Side-chain replacements in a minibinder against a bacterial thioesterase

Target thioesterase: MNNYTIVRQEHLNHYGFLFGGAMLKWVDEFAWLVASRDFPGCPLVTVGMDRISFRQPVANGSILRFHILPEKQGATSIRYVVDVYADEPGGREEKEVFSTTVTFVHVDAQGHKQPLPRSGPLRSLDDSA

Starting 78-residue binder: GKEIEFDPKEFGIDEELLKKFPRLKEIVEKIEKAAEEAEGFNVLDEKFYENLNEINELIAELHFELDEIDEKLGRASR

Backbone model:
């Protein structure tokens, strides 16, 4: 699943590149949107990001493409791989600028863990707990 | 697993390059140290985000330094 945004001046650090925190906020939001569609009717909360890799600085005006795929499903959790590509103003090809994994847990209204449906995007994985 | 990954080889940095260019080695060591320090914080903690912003800035500095090195060696910029 691909999601897009544009880098604007409000997103930049004082060196003129995208803040790491702004990147993480977008990653969490877009991965949550993908997860919410994969598990409709299941309230999801973010519990972690791992394997965070800042690969290149991101310039003002870049168009970011967030490529988001499910990686592993547990009994109550789902993990996504997120790869981010930047298309810079005047650039020829997009470059990978960031990658991470994001993990969500299904919760009830009180925040207690609830089972995720086994009919999700990774139904063939035997190591799901 | 590690919350933050940094591998100099993914940037085209080998041991010979580190020996030849001390400023590059200094930047690499700063990134490695900042990544290690971030391991002590929860991903939802404000201190973790401060460490991530620092690492992001160091990665930009790393790219500027590599561009200078590539120019000195007659290579295309990254």
């Amino acid at each position: 699943m691909n999601n897009y945004t544009i880098v604007r001046q409000e997103h930049l650090n004082h060196y003129g590149f995208l803040f790491g925190g702004a990147m993480l906020k977008w990653v969490d939001e877009f991965a949550w949107l993908v997860a919410s569609r994969d598990f409709p009717g299941c309230p999801l909360v973010t519990v972690g990001m791992d394997r965070i890799s800042f690969r290149q600085p991101v310039a003002n005006g870049s168009i970011l493409r967030f490529h988001i795929l499910p990686e592993k499903q547990g009994a109550t959790s789902i993990r996504y791989v997120v790869d981010v590509y930047a298309d810079e103003p005047g650039g020829r090809e997009e470059k990978e600028v960031f990658s991470t994994t994001v993990t969500f847990v299904h919760v009830d209204a009180q925040g207690h863990k609830q089972p995720l449906p086994r009919s999700g995007p990774l139904r063939s994985l035997d190591d799901s707990a | 697993g590690k919350e933050i990954e940094f591998d100099p080889k993914e940037f085209g940095i080998d041991e010979e390059l580190l020996k030849k260019f001390p400023r590059l080695k200094e930047i690499v060591e700063k990134i490695e140290k900042a990544a290690e320090e971030a391991e002590g914080f929860n991903v939802l903690d404000e201190k973790f985000y401060e460490n991530l912003n620092e690492i992001n800035e160091l990665i930009a500095e790393l790219h500027f330094e590599l561009d200078e090195i590539d120019e000195k060696l007659g290579r295309a910029s990254r």

The site comprised an extended stretch of the target from T46 to P57, a loop from N13 to F19, and a helix bearing G20, G21 and L24. The binder's first strand paired with the extended stretch, and its third helix lay across all three elements.

Structures and binding changes alike were computed, and none was measured in the laboratory. Each step made replacements in the best binder so far, called the parent sequence, and was judged against it.

1. K2->F + E37->Y + H63->K. Binder K2 had shared a backbone hydrogen bond with target R51, while E37, in the second helix, had no steady contact. H63, in the third, had bonded to the backbone of target R55 and rested against Q56 and P57. Predicted status: affinity diminished, and the parent sequence stayed. The variant could not be placed reliably, so the cause remained unclear.

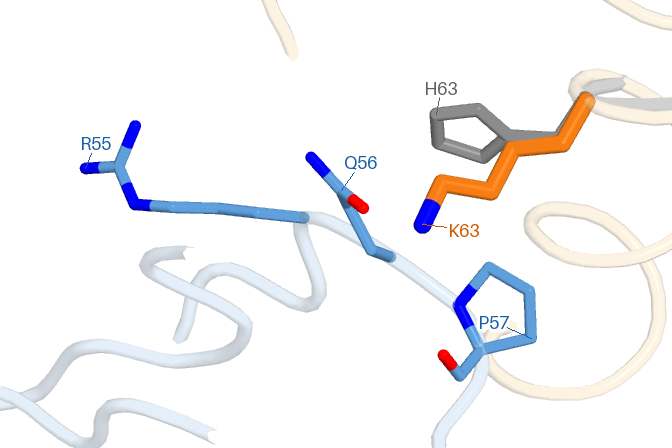
H63->K overlaid on the earlier pose near target R55, Q56 and P57, with the old side chain gray, the new orange and target residues blue. The close-ups each come from a single predicted structure, whose polar contacts are dashed; the description keeps to bonds found in a majority of the models.

2. K2->E reversed the charge of the strand residue paired with target R51. In silico, affinity scarcely changed, and K2 stayed. The glutamate only grazed target M49 and D50, suggesting that charge mattered little here.

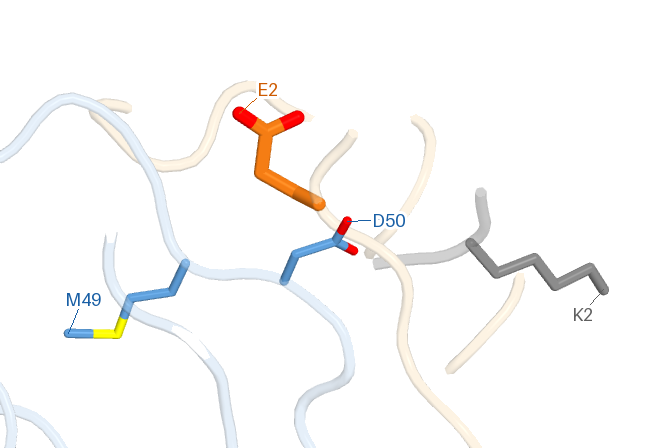
K2->E near target M49 and D50, with the old binder overlaid on the new pose.

3. K2->F + I4->V altered strand residues that had met target R51 and I52, respectively. The pair appeared to improve predicted binding and entered the parent sequence. F2 lay against target G48 and M49, and V4 still touched target I52, although binder F48 no longer did. New backbone bonds joined binder G1 to target V47 and M49, and binder E3 to M49. Longer strand pairing probably helped, but neither replacement was tested alone.

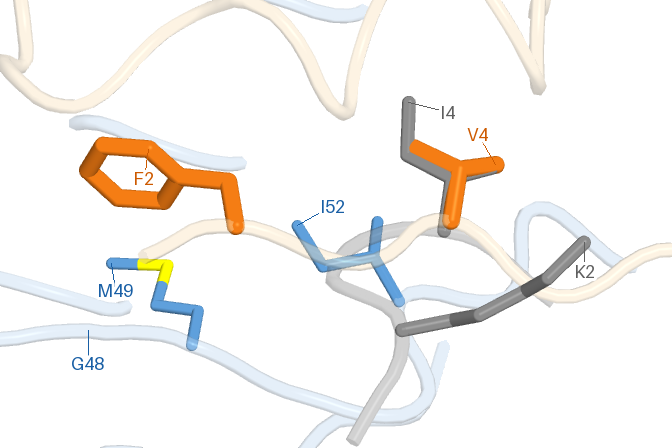
K2->F + I4->V near target G48, M49 and I52, with the old binder overlaid on the new pose.

4. G1->L + F48->L + N53->L. G1 had paired with target V47 and M49. In the third helix, F48 had touched target L24, while N53 had touched target F19 and bonded to the backbone of G20 and G21. The step left the modelled hold far looser and was dropped. With no dependable pose, the loss could not be traced to one replacement.

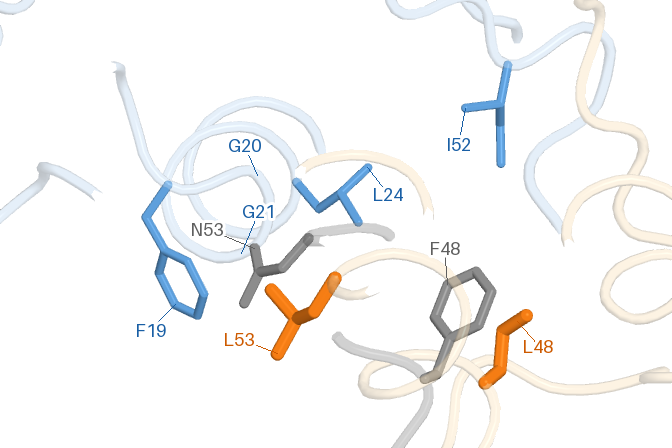
N53->L + F48->L beside target F19, G20, G21, L24 and I52.

5. N53->Q lengthened by one carbon the side chain bonded to target G20 and G21. Assessed computationally, the binder greatly underperformed the parent sequence, which was retained. No reliable pose emerged, and the longer amide presumably could not fit against the glycine backbone.

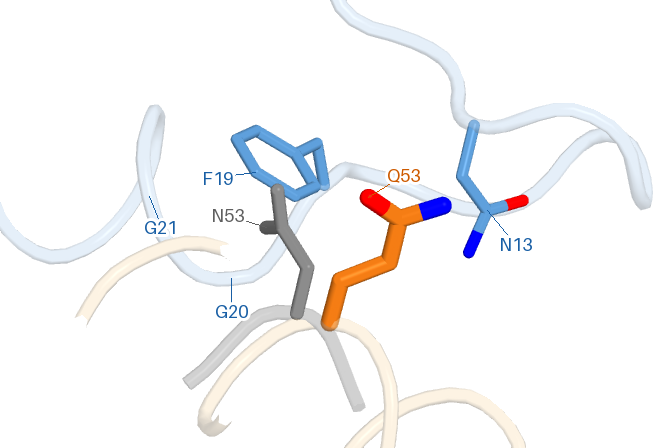
N53->Q beside target N13, F19, G20 and G21.

6. E5->I changed a strand residue that had leaned on target R51 and paired with I52. Predicted status: affinity roughly retained, with E5 kept. Isoleucine preserved both contacts and also reached target S53. Pairing through the backbone probably explained the tolerance.

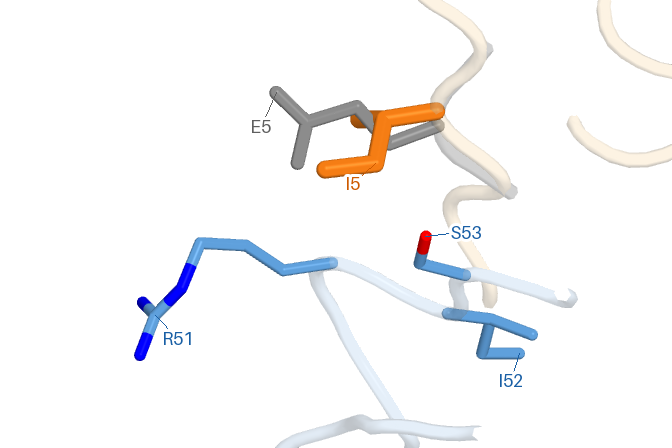
E5->I beside target R51, I52 and S53.

7. E3->S changed a strand residue that had paired with target M49, R51 and I52 while lying beside the acidic D50. In silico, it raised affinity, and it joined the parent sequence. Serine kept the pairing and hydrogen-bonded to target D50 and the R51 backbone. Exchanging charge repulsion for a hydrogen bond was the likely benefit.

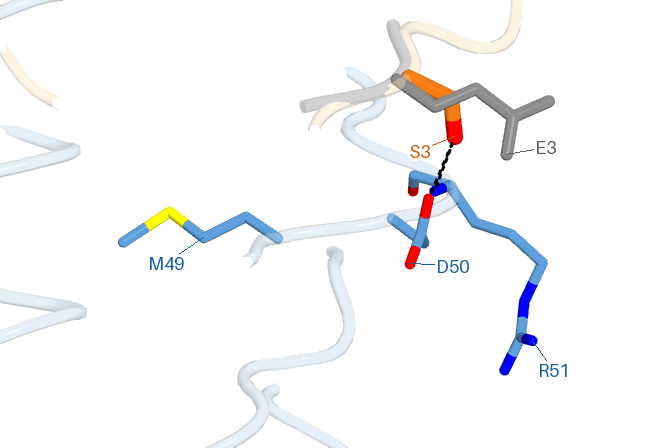
E3->S beside target M49, D50 and R51.

8. I55->R replaced a third-helix residue that had rested on target F54. It appeared to impair predicted binding severely and was discarded. The binder had no trustworthy placement, plausibly because a long, charged side chain suited this snug, nonpolar contact poorly.

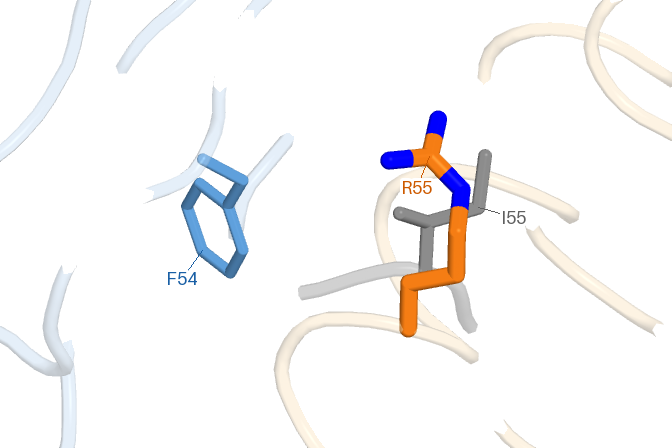
I55->R beside target F54.

9. N53->D + E57->D. These helix residues had, respectively, bonded to target G20 and G21 and touched target Y15. The pair left the computed hold about as it was and was not adopted. D53 kept both bonds, suggesting that length mattered more than charge there. D57 kept its contact and bonded to target N13, while binder A60 lost target P57.

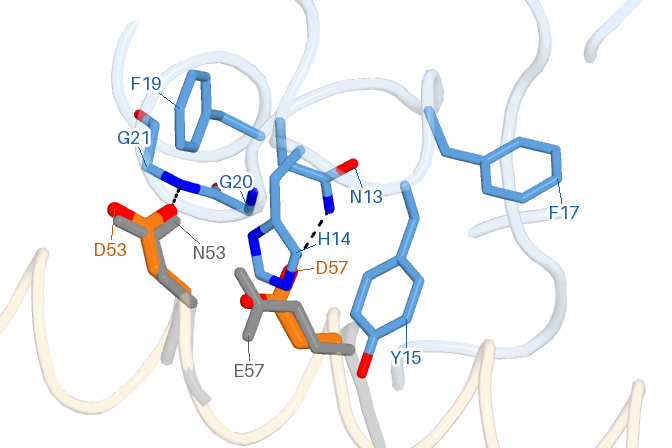
N53->D + E57->D beside target N13, Y15, G20 and G21.

10. E10->D shortened a loop residue that had only brushed target R55 in the parent sequence. Assessed by prediction, the binder performed much as before, and E10 stayed. Aspartate made no lasting contact, so this peripheral interaction seemed dispensable.

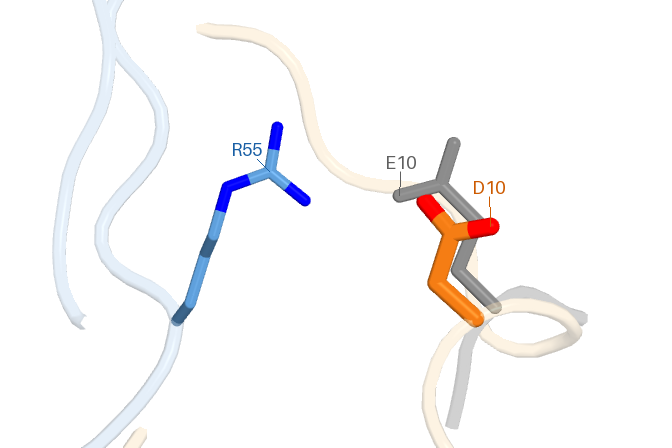
E10->D near target R55.

11. S3->T + N56->W + E57->N. S3 had bonded to the target strand, including D50. N56 had bonded to the backbone of target L18 and touched G20 and F54, and E57 had met target Y15. Predicted status: affinity sharply diminished, and the set was rejected. T3 kept the bond to D50, but W56 lost that to L18, N57 scarcely reached Y15, and binder Y49 left target L24. Bulky tryptophan in place of a small hydrogen-bonding residue was a plausible cause, though not isolated.

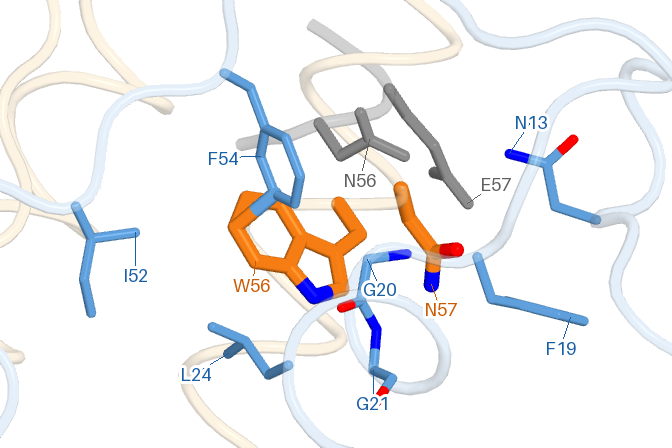
N56->W + E57->N beside target N13, G20, L24 and F54.

12. E5->D + L52->F. E5 had met target R51 and I52, and helix residue L52 had nestled against target L24 and F54. In silico, the pair lowered affinity greatly, and neither was kept. D5 preserved its contacts and F52 added target I52, so lost contacts did not explain the result. The larger ring may have crowded the interface.

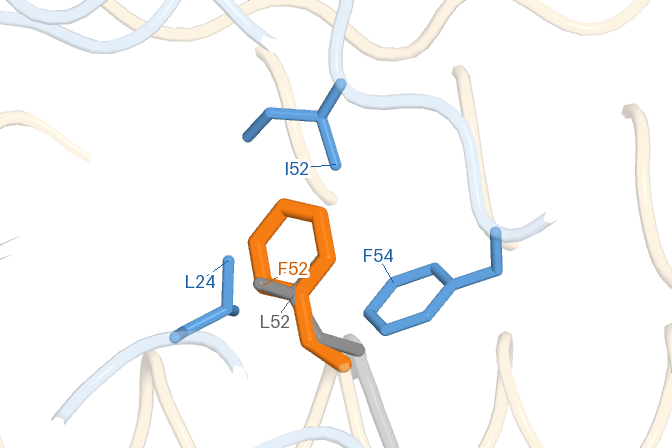
L52->F beside target L24, I52 and F54.

13. H63->L removed the imidazole that had bonded to the backbone of target R55 and touched Q56 and P57. It appeared to have little effect on predicted binding, and H63 stayed. Leucine merely skimmed those residues. Contacts gained elsewhere, including a salt bridge from binder E46 to target K25, may have compensated.

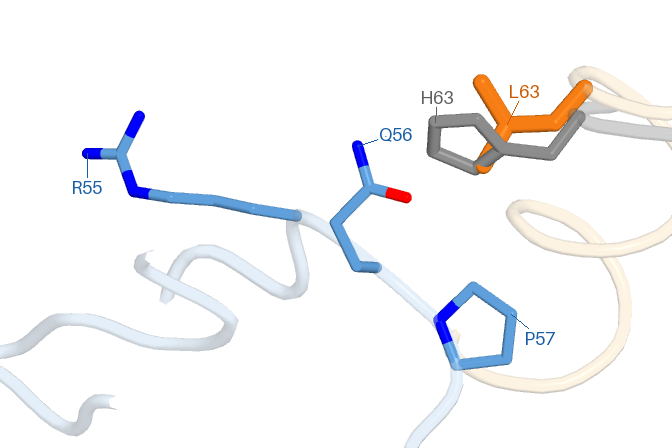
H63->L beside target R55, Q56 and P57.

14. A60->I enlarged a helix residue that had touched target F17 and P57. It left the modelled hold tighter and entered the parent sequence. Isoleucine also reached target Y15, binder E61 gained a hydrogen bond to that tyrosine, and binder L52 met target I52. The branched side chain probably filled nonpolar space that alanine had left open.

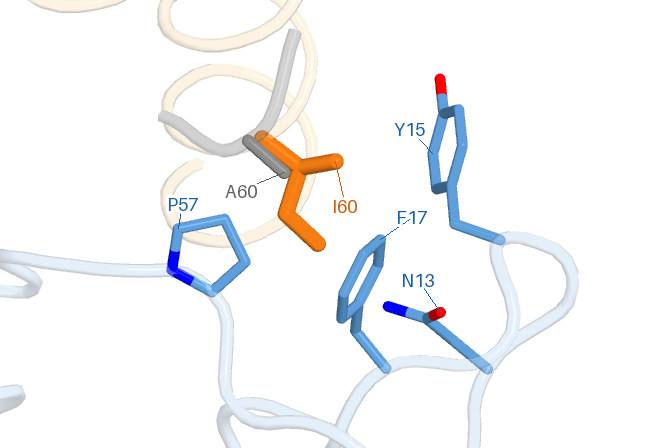
A60->I beside target N13, Y15, F17 and P57.

15. E5->Q neutralized the strand residue against target R51 and I52. Assessed computationally, the binder performed like the parent sequence, which stood. Contacts were unchanged, implying that the negative charge contributed little despite the nearby arginine.

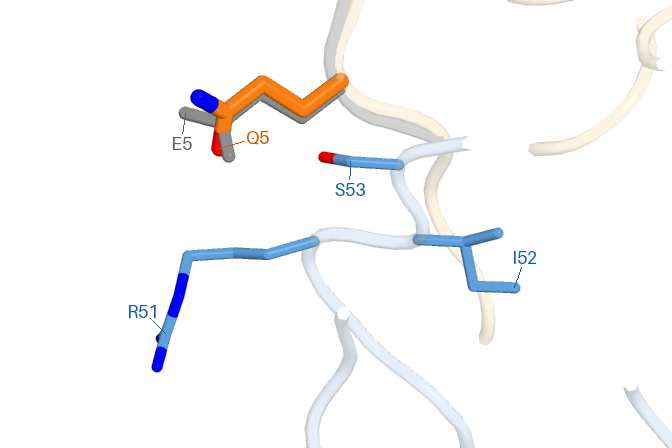
E5->Q beside target R51, I52 and S53.

16. I59->V trimmed a helix residue lying on target F54. Predicted status: affinity essentially retained, with I59 kept. Valine still reached the ring, so the extra carbon seemed unnecessary.

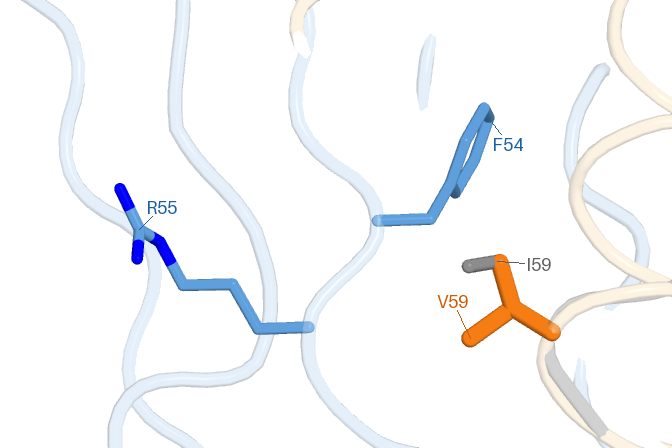
I59->V beside target F54 and R55.

17. F11->H + I55->W. Loop residue F11 had grazed target F54 and R55, and I55 had rested on F54. In silico, affinity fell steeply, and the pair was discarded. H11 met target R55 and W55 met target S53 and F54, but binder N56 switched its bond from target L18 to G20, and binder L52 lost target I52. Tryptophan may have displaced the helix, consistent with step 8, although H11 could have contributed.

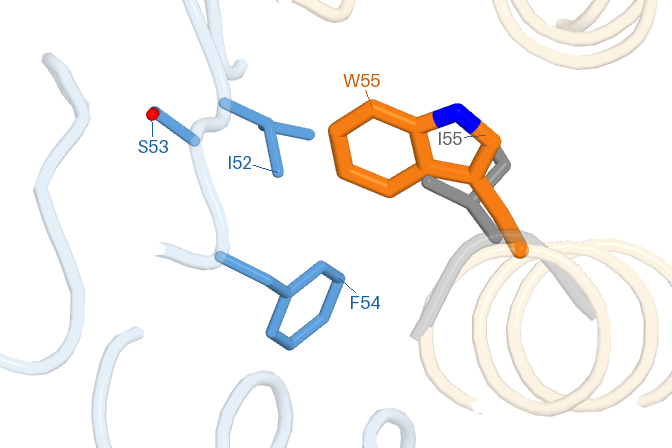
I55->W beside target I52, S53 and F54.

18. E5->N + L52->G + E57->D. E5 had met target R51 and I52, L52 had touched target L24, I52 and F54, and E57 had lain against target Y15. The set appeared to improve predicted binding and became the parent sequence. N5 added a hydrogen bond to target S53, and D57 one to target N13. G52 made little contact, but binder F48 now reached target M49 and I52, and binder L44 reached target D28. Although glycine usually destabilizes helices, its small size may have let its neighbors settle closer. No replacement could be credited alone, and D57 had brought no net gain alongside D53 in step 9.

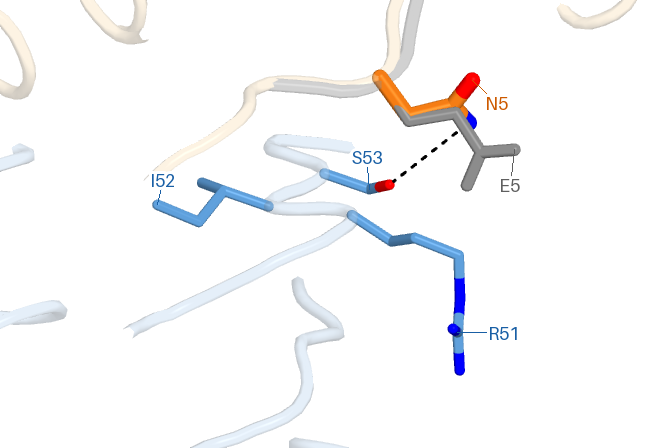
E5->N beside target R51, I52 and S53.

The best design came from step 18 and was predicted to bind far better than the start. It carried K2->F + E3->S + I4->V + E5->N + L52->G + E57->D + A60->I.

Final binder: GFSVNFDPKEFGIDEELLKKFPRLKEIVEKIEKAAEEAEGFNVLDEKFYENGNEINDLIIELHFELDEIDEKLGRASR

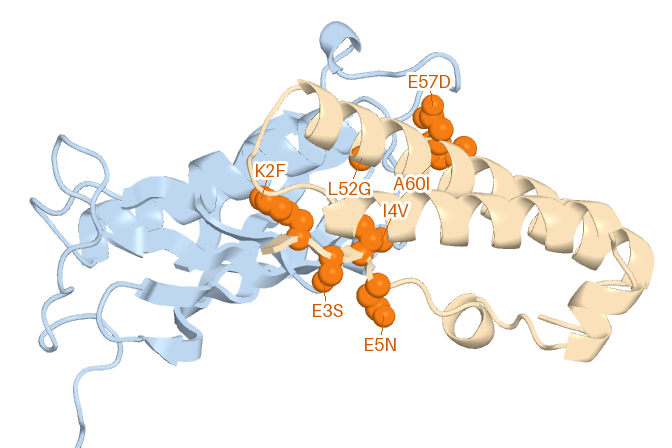
The final complex, with the target pale blue, the binder pale orange and side chains differing from the start as orange spheres.

The predictions favored a binder whose first five residues paired with the target backbone from V47 to I52. Position 3 was better served by a small hydrogen-bond donor than by an acid facing target D50. Aromatic F2 and small, nonpolar V4 were favored together, while position 5 accepted varied side chains.

On the binder's third helix, the predictions favored a short asparagine or aspartate at 53 against target G20 and G21, medium aliphatic residues at 55 and 59 on target F54, and isoleucine at 60 against target Y15, F17 and P57. The best design also kept N56 bonded to target L18 and F48 on the nonpolar surface around target L24, with G52 and D57 favored only within a combination. The clearest things to avoid were a longer side chain at 53 and arginine at 55. Large aromatics at 52, 55 or 56 also accompanied steep predicted losses, though each was tested only with other replacements.